Designing a minibinder for a putative transcriptional regulator from Mycolicibacterium brisbanense

Target sequence: MSAYPGIVRAPIPDAGATLAAAMLPRVDELAQVLVDRIRDNIEVYRSDDVVPPDDLYTSCRTNLEFMIRHVAHEPWLDLDAPRQTGRRRAEQGVPLAMVQTAFRHSFACMWEMIVTEAARTDTGHRR

Starting binder sequence: MEEEEEESALKKIRVKSERYMEISDEEIEREEDDDDDDDDALDRFVKAVVKMMREATKAHRES

Structure prediction before any mutation:
């Protein structure tokens, strides 16, 4: 019996794990947001002959899952997603500089998603 | 949350990610030991996106 009635062993959820649990059910929706952001900002990505829409979506989805898992303290590192993206864009003739620019837009967008999700979770639970 | 605070965080992400692109994975881990909140969500996010960029760049170059 604990010495104090108010002391419990309940786990305190990690902020990253909590965000990941909220984001993963929406990952398909969020991946499309990334696709739209990249295509809006980088002309070569609007050329369906160069980067087919399904191809871009697949890359965005798997890279987003990669990020979410790392934020959640995933014990396993999966490097397949970013490696496949890099290889695929090279095969498609997308210049490296444009691939890197696309990643920068994606990172800004992903952080916006994290901030938004954190605000939604905080709003649902007072401080 | 104020818009200035969000813009400051995005700037930190940009600066930190650019710095990590210049150094090795081992140096990144050692530098995180020197930073104060080195295991918070921002640090984990930056580490993930830098690794993502580096691996994609390496694979692009090898192709």
């Amino acid at each position: 019996m604990s010495a104090y009635p108010g002391i419990v062993r309940a786990p305190i959820p990690d902020a990253g794990a909590t965000l990941a649990a909220a984001m993963l059910p929406r990952v398909d929706e969020l991946a499309q947001v990334l696709v739209d952001r990249i295509r809006d900002n980088i002309e070569v990505y609007r050329s369906d002959d160069v980067v087919p829409p399904d191809d871009l979506y697949t890359s965005c989805r798997t890279n987003l899952e990669f990020m979410i898992r790392h934020v959640a303290h995933e014990p396993w590192l999966d490097l397949d997603a970013p490696r496949q993206t890099g290889r695929r864009r090279a095969e498609q003739g997308v210049p490296l500089a444009m691939v890197q620019t696309a990643f920068r837009h994606s990172f800004a967008c992903m952080w916006e998603m994290i901030v938004t999700e954190a605000a939604r979770t905080d709003t649902g639970h007072r401080r | 949350m104020e818009e200035e605070e969000e813009e400051s965080a995005l700037k930190k992400i940009r600066v930190k990610s650019e710095r990590y692109m210049e150094i090795s994975d081992e140096e990144i881990e050692r530098e995180e030991d020197d930073d104060d909140d080195d295991d918070d969500a921002l640090d984990r996010f930056v580490k993930a996106v830098v690794k993502m960029m580096r691996e994609a760049t390496k694979a692009h170059r090898e192709s």

The site is mostly helical, with a hydrophobic middle formed by target F66, M67, F103, F107, M110, W111 and I114. The binder lays its third helix across it, presenting F45, V49, M52 and M53. On either side, binder R44 and E55 form salt bridges with target D14 and R83, respectively. All structures and outcomes here come from computer prediction, so real binding may differ.

Each round changes binder residues in the best design so far and is compared with that design. Changes carry forward only when predicted affinity increases.

1. What does E55I do, given that binder E55 touches target L79 and P82 and forms a salt bridge with R83? Predicted affinity decreases. Isoleucine still meets target P82 and R83, but loses L79 and cannot pair with a charge. The missing salt bridge probably contributes to the drop.

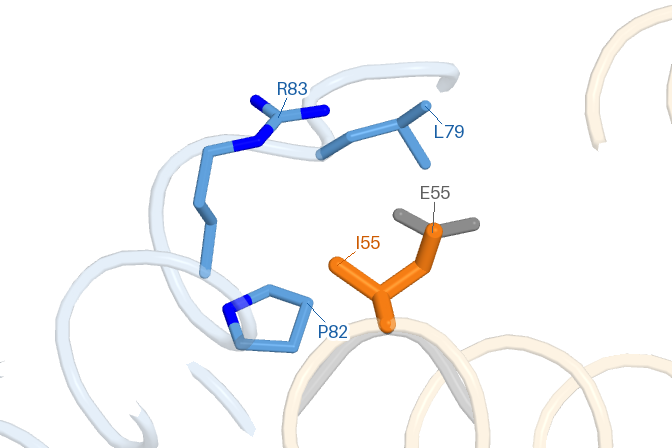
E55I beside target L79, P82 and R83, with the old side chain gray, the new one orange and target residues blue. Dashes in these pictures mark polar contacts in a single prediction; the text counts only contacts that most of the models share.

2. Binder V49 rests on target F107, M53 meets target Q100, F103 and F107, and S63 grazes target R87 and A90. How does V49L+M53Q+S63W fare? It lowers predicted affinity. Leucine adds target M67 and tryptophan covers target R87, A90 and E91, but glutamine loses target Q100, as does the hydrogen bond from binder T57. A polar amide beside two phenylalanines may cost more than the additions return.

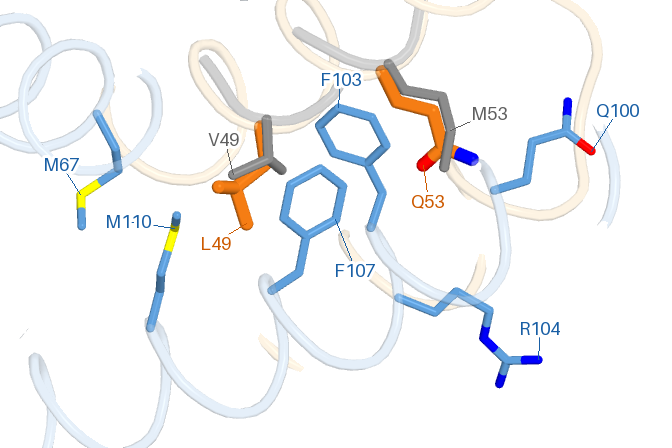
M53Q and V49L among target M67, Q100, F103 and F107.

3. In the binder's first helix, I13 touches target W111, while L10 and S17 have no stable partner. What follows from L10M+I13H+S17L? Predicted affinity increases, and all three changes stay. Methionine reaches target A108 and W111, histidine keeps W111, and leucine meets target F107. Binder E18 also gains a salt bridge with target R104. Together, the changes seem to recruit this helix as a second binding surface.

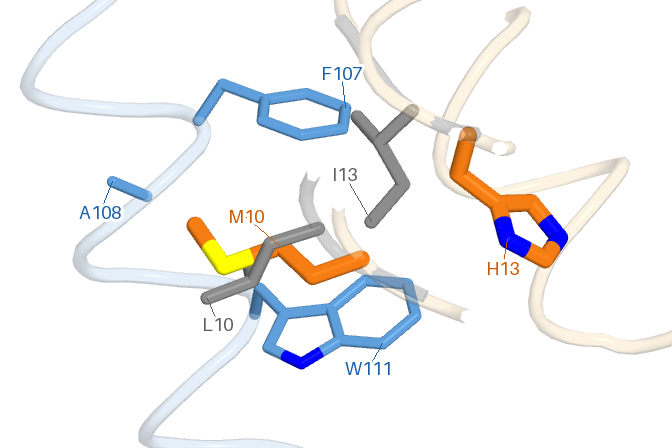
L10M and I13H near target F107, A108 and W111.

4. Binder M53 now lies against target Q100, F103 and R104. What is the effect of M53E? Predicted affinity falls. Glutamate touches target F107 and forms a salt bridge with R104, but leaves Q100 and F103, while binder M10 loses target A108 and W111. The ion pair probably cannot repay the cost of stripping water from a charge beside aromatic rings.

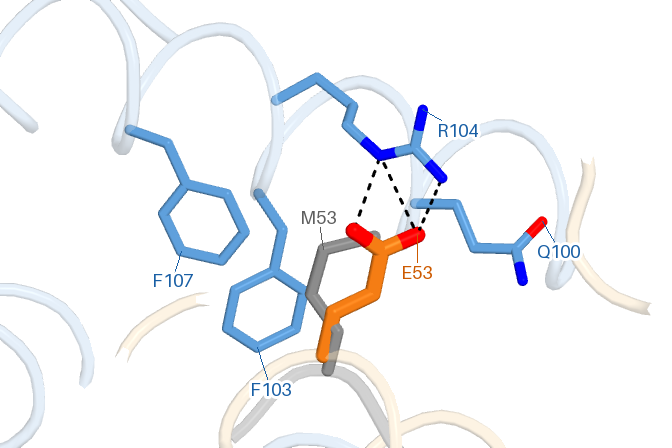
M53E with target Q100, F103, R104 and F107.

5. Does R61Q matter, where the arginine leans on target L96? Predicted affinity is about the same, so R61 stays. Glutamine makes the same contact, suggesting that it needs no positive charge.

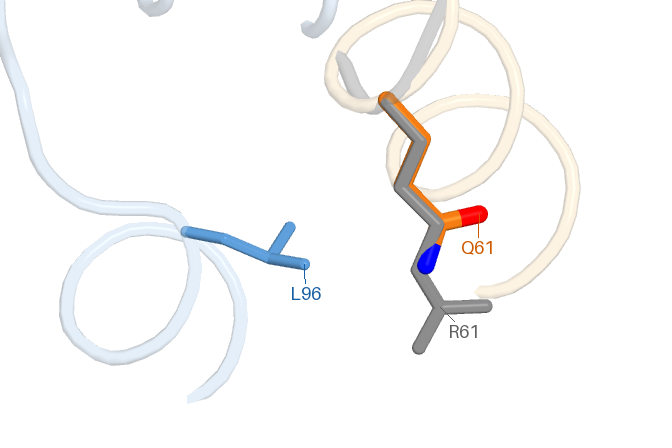
R61Q next to target L96.

6. Binder D39 brushes target H73, R61 touches target L96, and E62 forms a salt bridge with target R83. What comes of D39E+R61N+E62K? Predicted affinity holds roughly steady. The new glutamate and lysine find no lasting partners, and asparagine only skims target L96. These contacts appear dispensable, the salt bridge perhaps because binder E55 already pairs with target R83.

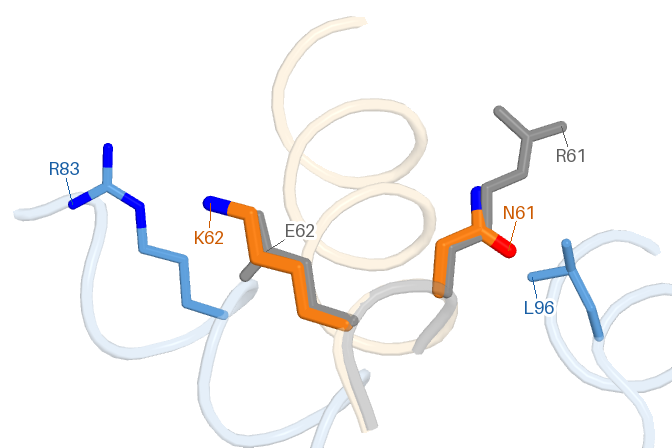
R61N and E62K near target R83 and L96.

7. What about M21L, at a first-helix position with no consistent target contact? Predicted affinity increases, and the change is kept. Leucine makes only a glancing contact with target R104, so the contacts do not explain the gain.

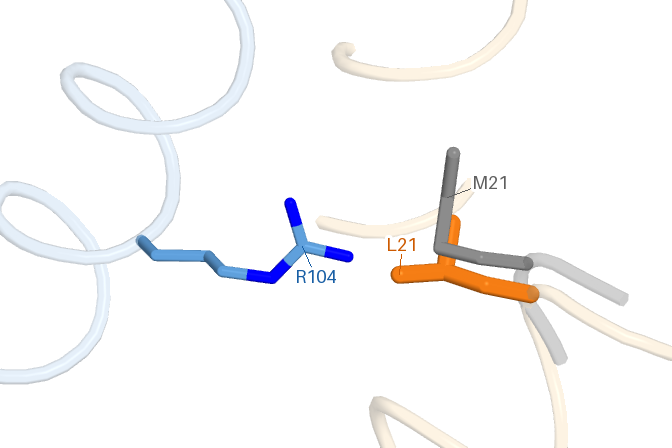
M21L beside target R104.

8. Binder E18 pairs with target R104, F45 nestles among target M67, F107, M110, W111 and I114, and V49 touches target F107. Where does E18R+F45Y+V49L lead? Predicted affinity decreases sharply. Arginine loses the salt bridge, tyrosine stays in the pocket and hydrogen bonds to the backbone of target F107, and leucine still touches F107. The charge reversal, a buried hydroxyl or crowding at position 49 could each be responsible.

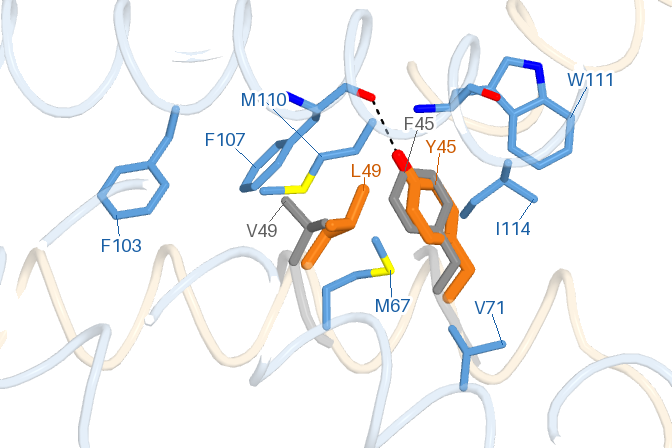
F45Y and V49L among target M67, V71, F107, M110, W111 and I114.

9. Binder A9 touches target W111, F45 fills its hydrophobic pocket, and A59 meets target R83 and G86. How does A9V+F45W+A59R turn out? Predicted affinity drops steeply. The binder cannot be placed reliably, so its new contacts are unknown. All three side chains grow, making crowding plausible, perhaps most of all for tryptophan in the pocket.

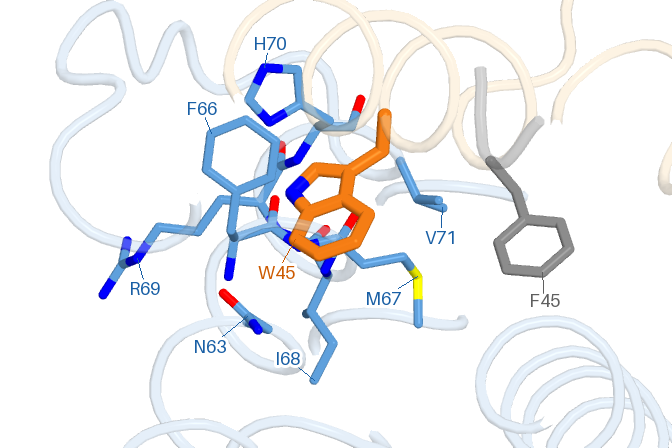
F45W, with the variant laid onto the earlier design's pose, near target F66, M67, H70 and V71.

10. Beyond the F45 pocket, binder A56 touches target F103, while H60 meets target G86, R89, A90 and L96 and hydrogen bonds to the V94 backbone. What does F45Y+A56K+H60L bring? The result is a large decrease in predicted affinity, with no dependable bound arrangement. Lysine may force bulk and charge against target F103, and leucine cannot reproduce histidine's hydrogen bond. F45Y, shared with round 8, is also suspect.

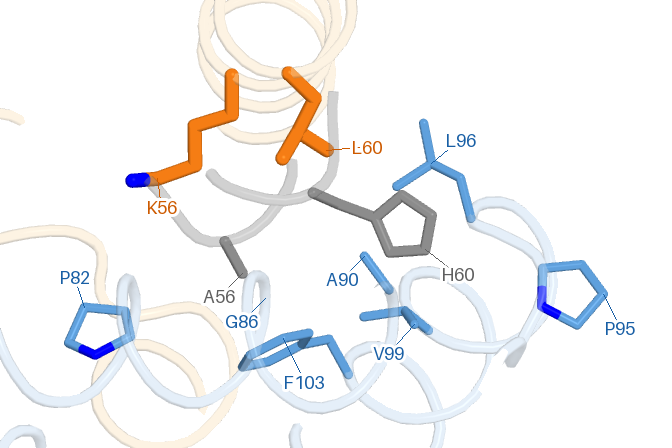
H60L and A56K, overlaid on the earlier design's pose, with target P82, G86, A90, L96 and F103.

11. Binder H60 holds those same contacts, D40 has no regular partner, and S63 grazes target R87 and A90. What happens with D40L+H60Y+S63Q? Predicted affinity increases, making this the best design so far. Tyrosine keeps histidine's contacts, adding target V99 and a hydrogen bond to the L96 backbone. Glutamine lies along target R87, A90 and E91 and hydrogen bonds to E91. Since leucine remains unengaged, the gain probably comes from the binder's C-terminal end.

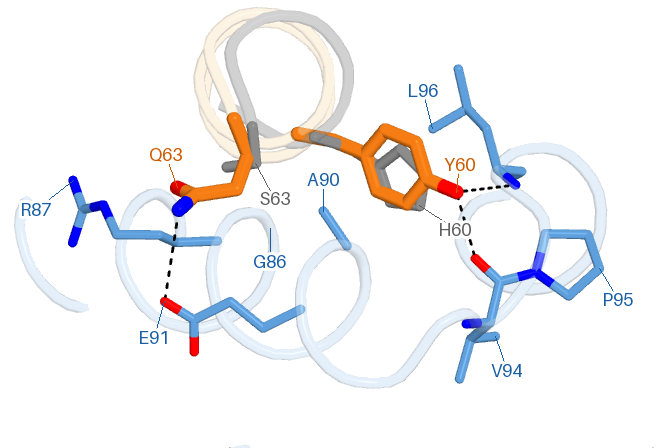
H60Y and S63Q with target R87, A90, E91, V94 and L96.

12. Binder E3 has no stable contact, A41 skims target G16, L19 and V71, and E55 still pairs with target R83. How does E3K+A41L+E55A compare? Predicted affinity is lower. Lysine finds no partner, leucine touches target A15, and alanine keeps target L79 and P82 but loses R83. Binder E18 also loses its salt bridge. As in round 1, removing E55 is a likely cause.

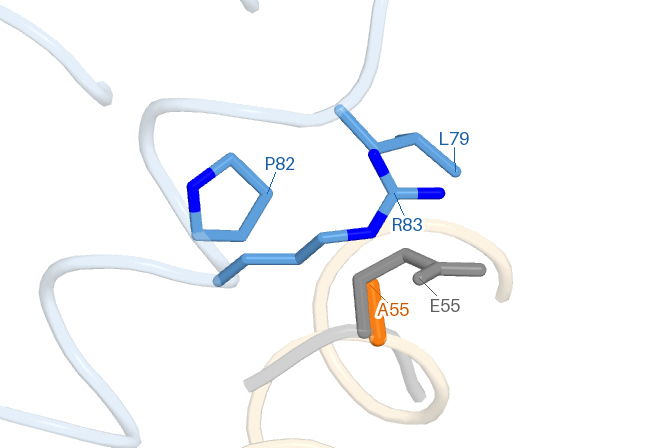
E55A beside target L79, P82 and R83.

13. Binder R14 touches target F107 near the like-charged R104, M52 sits among target N63, F66, P82, F103 and M110, and A56 meets target F103. What results from R14M+M52R+A56E? Predicted affinity decreases greatly, and no trustworthy placement emerges. Two new charges facing the hydrophobic middle probably outweigh any relief of repulsion at position 14.

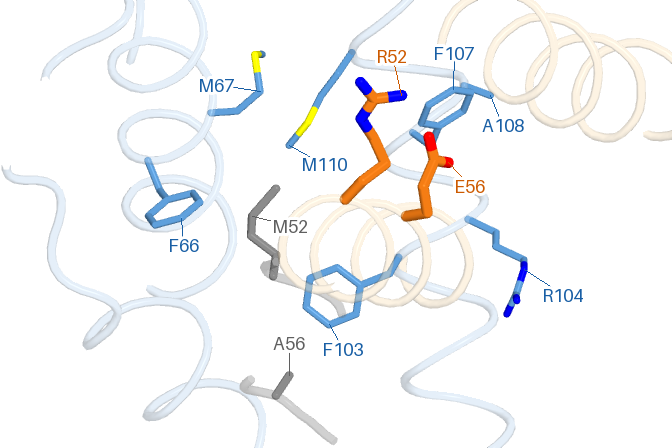
M52R and A56E, superimposed on the earlier design's pose, with target F66, M67, F103, F107 and M110.

14. Binder H13 touches target W111, M53 meets target Q100, F103 and R104, and Q63 hydrogen bonds to target E91. What does H13M+M53F+Q63Y do? Predicted affinity is essentially unchanged. Methionine adds target A108, phenylalanine trades target R104 for F107, and tyrosine touches target A90 and E91 without the hydrogen bond. Gains and losses may cancel, and position 53 seems to tolerate another large hydrophobic residue.

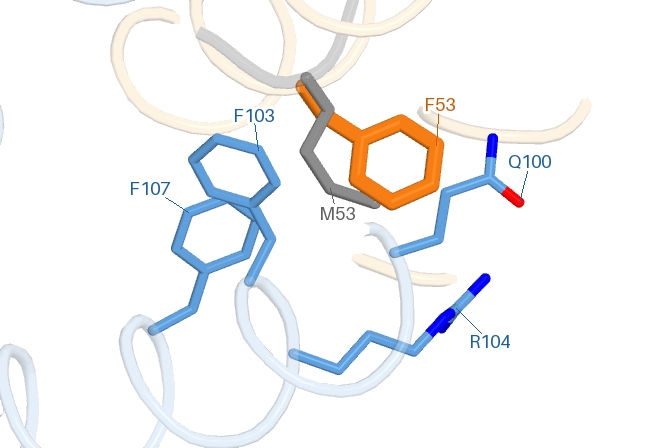
M53F among target Q100, F103, R104 and F107.

15. How does the design respond to A9S, where alanine rests on target W111? Predicted affinity stays about level, and A9 remains. Serine only brushes the ring, suggesting that this small contact contributes little here.

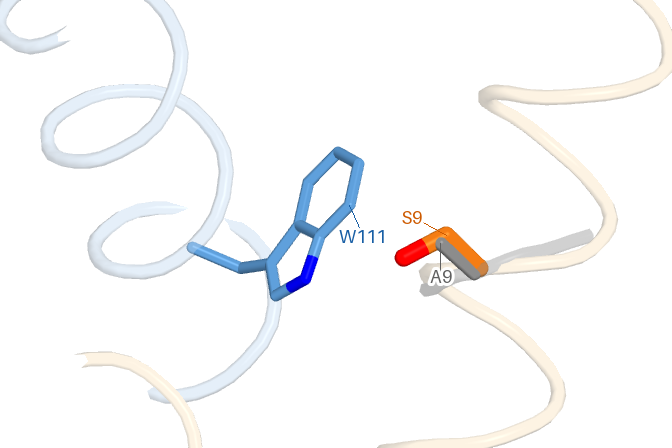
A9S next to target W111.

16. Binder E6 touches target V115, A41 skims target G16, L19 and V71, and V49 meets target F107. What follows from E6F+A41L+V49A? Predicted affinity increases, and the set carries forward. Phenylalanine lies on target E112 and V115, leucine settles among target L19, V71, W111 and I114, and alanine retains target F107. Binder M1 also reaches target V115 and A119. Broader hydrophobic coverage probably helps, although A41L sits differently in round 12, so its fit seems to depend on the accompanying changes.

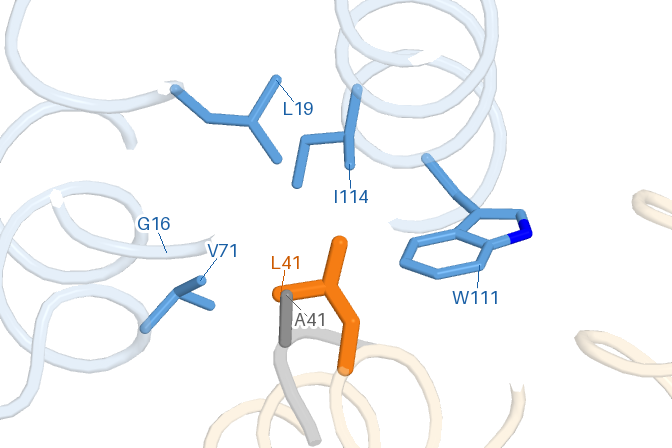
A41L among target G16, L19, V71, W111 and I114.

17. Binder L42 rests on target W111, R61 now grazes target L96, and Q63 meets target A90 and E91. What is the effect of L42E+R61N+Q63L? Predicted affinity decreases. Glutamate still touches target W111, asparagine grazes target L96, and leucine adds target R87. Binder A9 loses a backbone hydrogen bond to target W111. Since R61N appears tolerated in round 6, the charge beside tryptophan is a likelier cause, though Q63L may contribute.

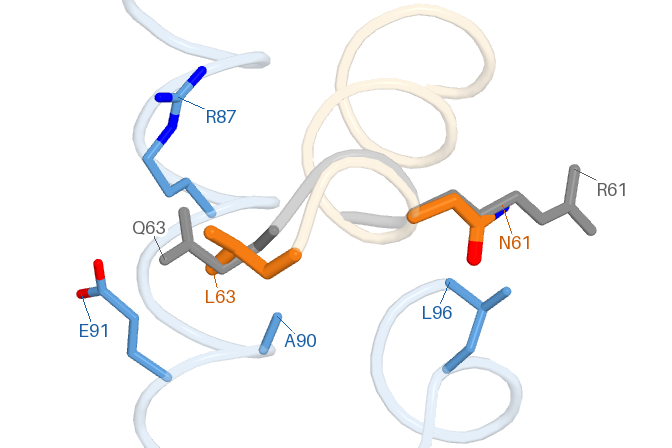
Q63L and R61N near target R87, A90, E91 and L96.

18. Binder A9 contacts target W111 and V115, A48 meets target M67 and H70, and M53 spans target Q100, F103, R104 and F107. How does A9S+A48G+M53G fare? Predicted affinity falls by a wide margin. Serine disengages, binder G48 makes only a backbone hydrogen bond to target H70, and G53 hardly reaches target F107. The glycines remove packing surface and probably destabilize the main binding helix.

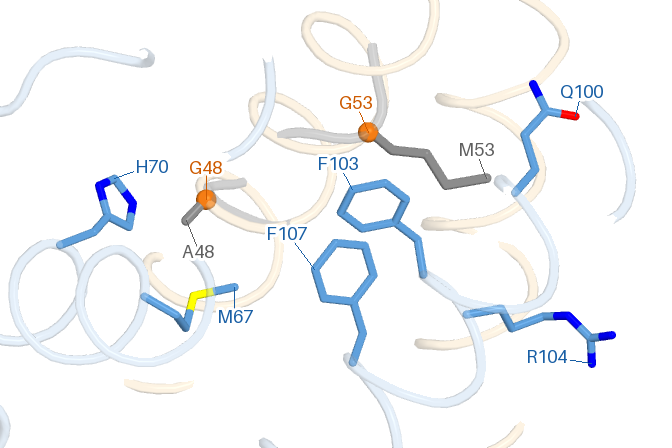
M53G and A48G with target M67, H70, Q100, F103 and F107.

19. Binder M1 touches target V115 and A119, F6 covers target E112 and V115, and Q63 meets target A90 and E91. What comes of M1Q+F6E+Q63N? There is a decrease in predicted affinity. Glutamine has no lasting contact, glutamate sits near the negative target E112, and asparagine touches target R87 and A90. Binder L41 also loses target V71 and I114. Lost hydrophobic packing and charge repulsion are plausible reasons.

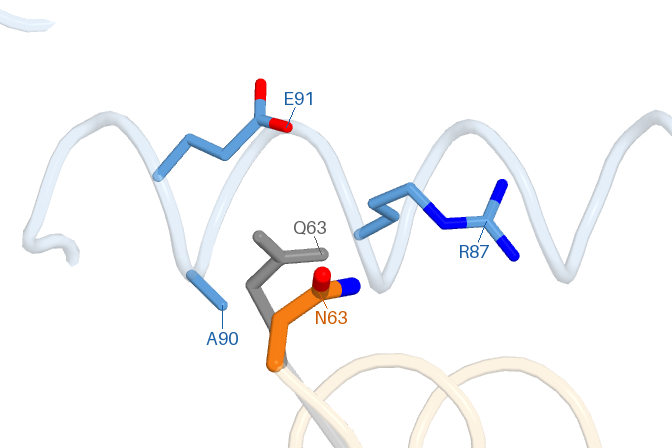
Q63N beside target R87, A90 and E91.

The best design overall comes from round 16 and carries E6F+L10M+I13H+S17L+M21L+D40L+A41L+V49A+H60Y+S63Q. Its predicted affinity is far above the starting design's, and its interface is modelled with confidence.

Final binder sequence: MEEEEFESAMKKHRVKLERYLEISDEEIEREEDDDDDDDLLLDRFVKAAVKMMREATKAYREQ

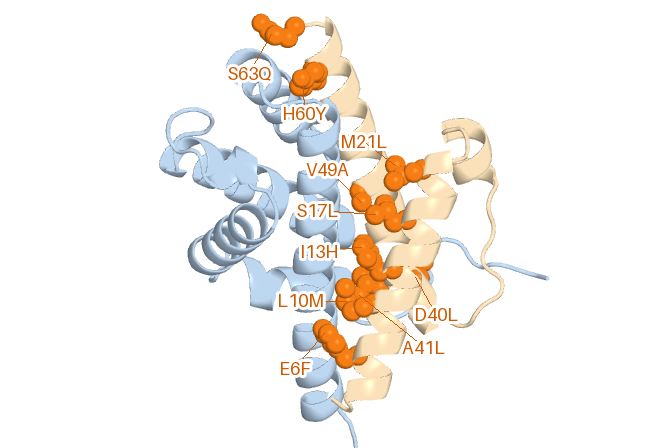
The final complex, with the target pale blue, the binder pale orange and side chains that differ from the start as orange spheres.

The predictions favor a third helix with a hydrophobic face: binder L41, L42 and F45 around target W111, M52 and M53 against the target's phenylalanines, and compact alanines at 48, 49 and 56. Polar contacts flank this face, with binder R44 paired to target D14 and E55 to target R83. At position 60, tyrosine offers both a ring for packing and hydrogen bonds to the target backbone. The predictions also favor an engaged first helix, with binder M1, F6, M10 and H13 covering the target helix from F107 to A119, and binder E18 pairing with target R104. Binder position 61 appears tolerant.

The predictions argue most directly against giving up the E55 salt bridge or placing glutamate at 53. With less certainty, because the changes come in groups, they also disfavor larger rings at 45, charges at 42, 52 or 56, a positive charge at 18, an acid at 6, and glycines within the third helix.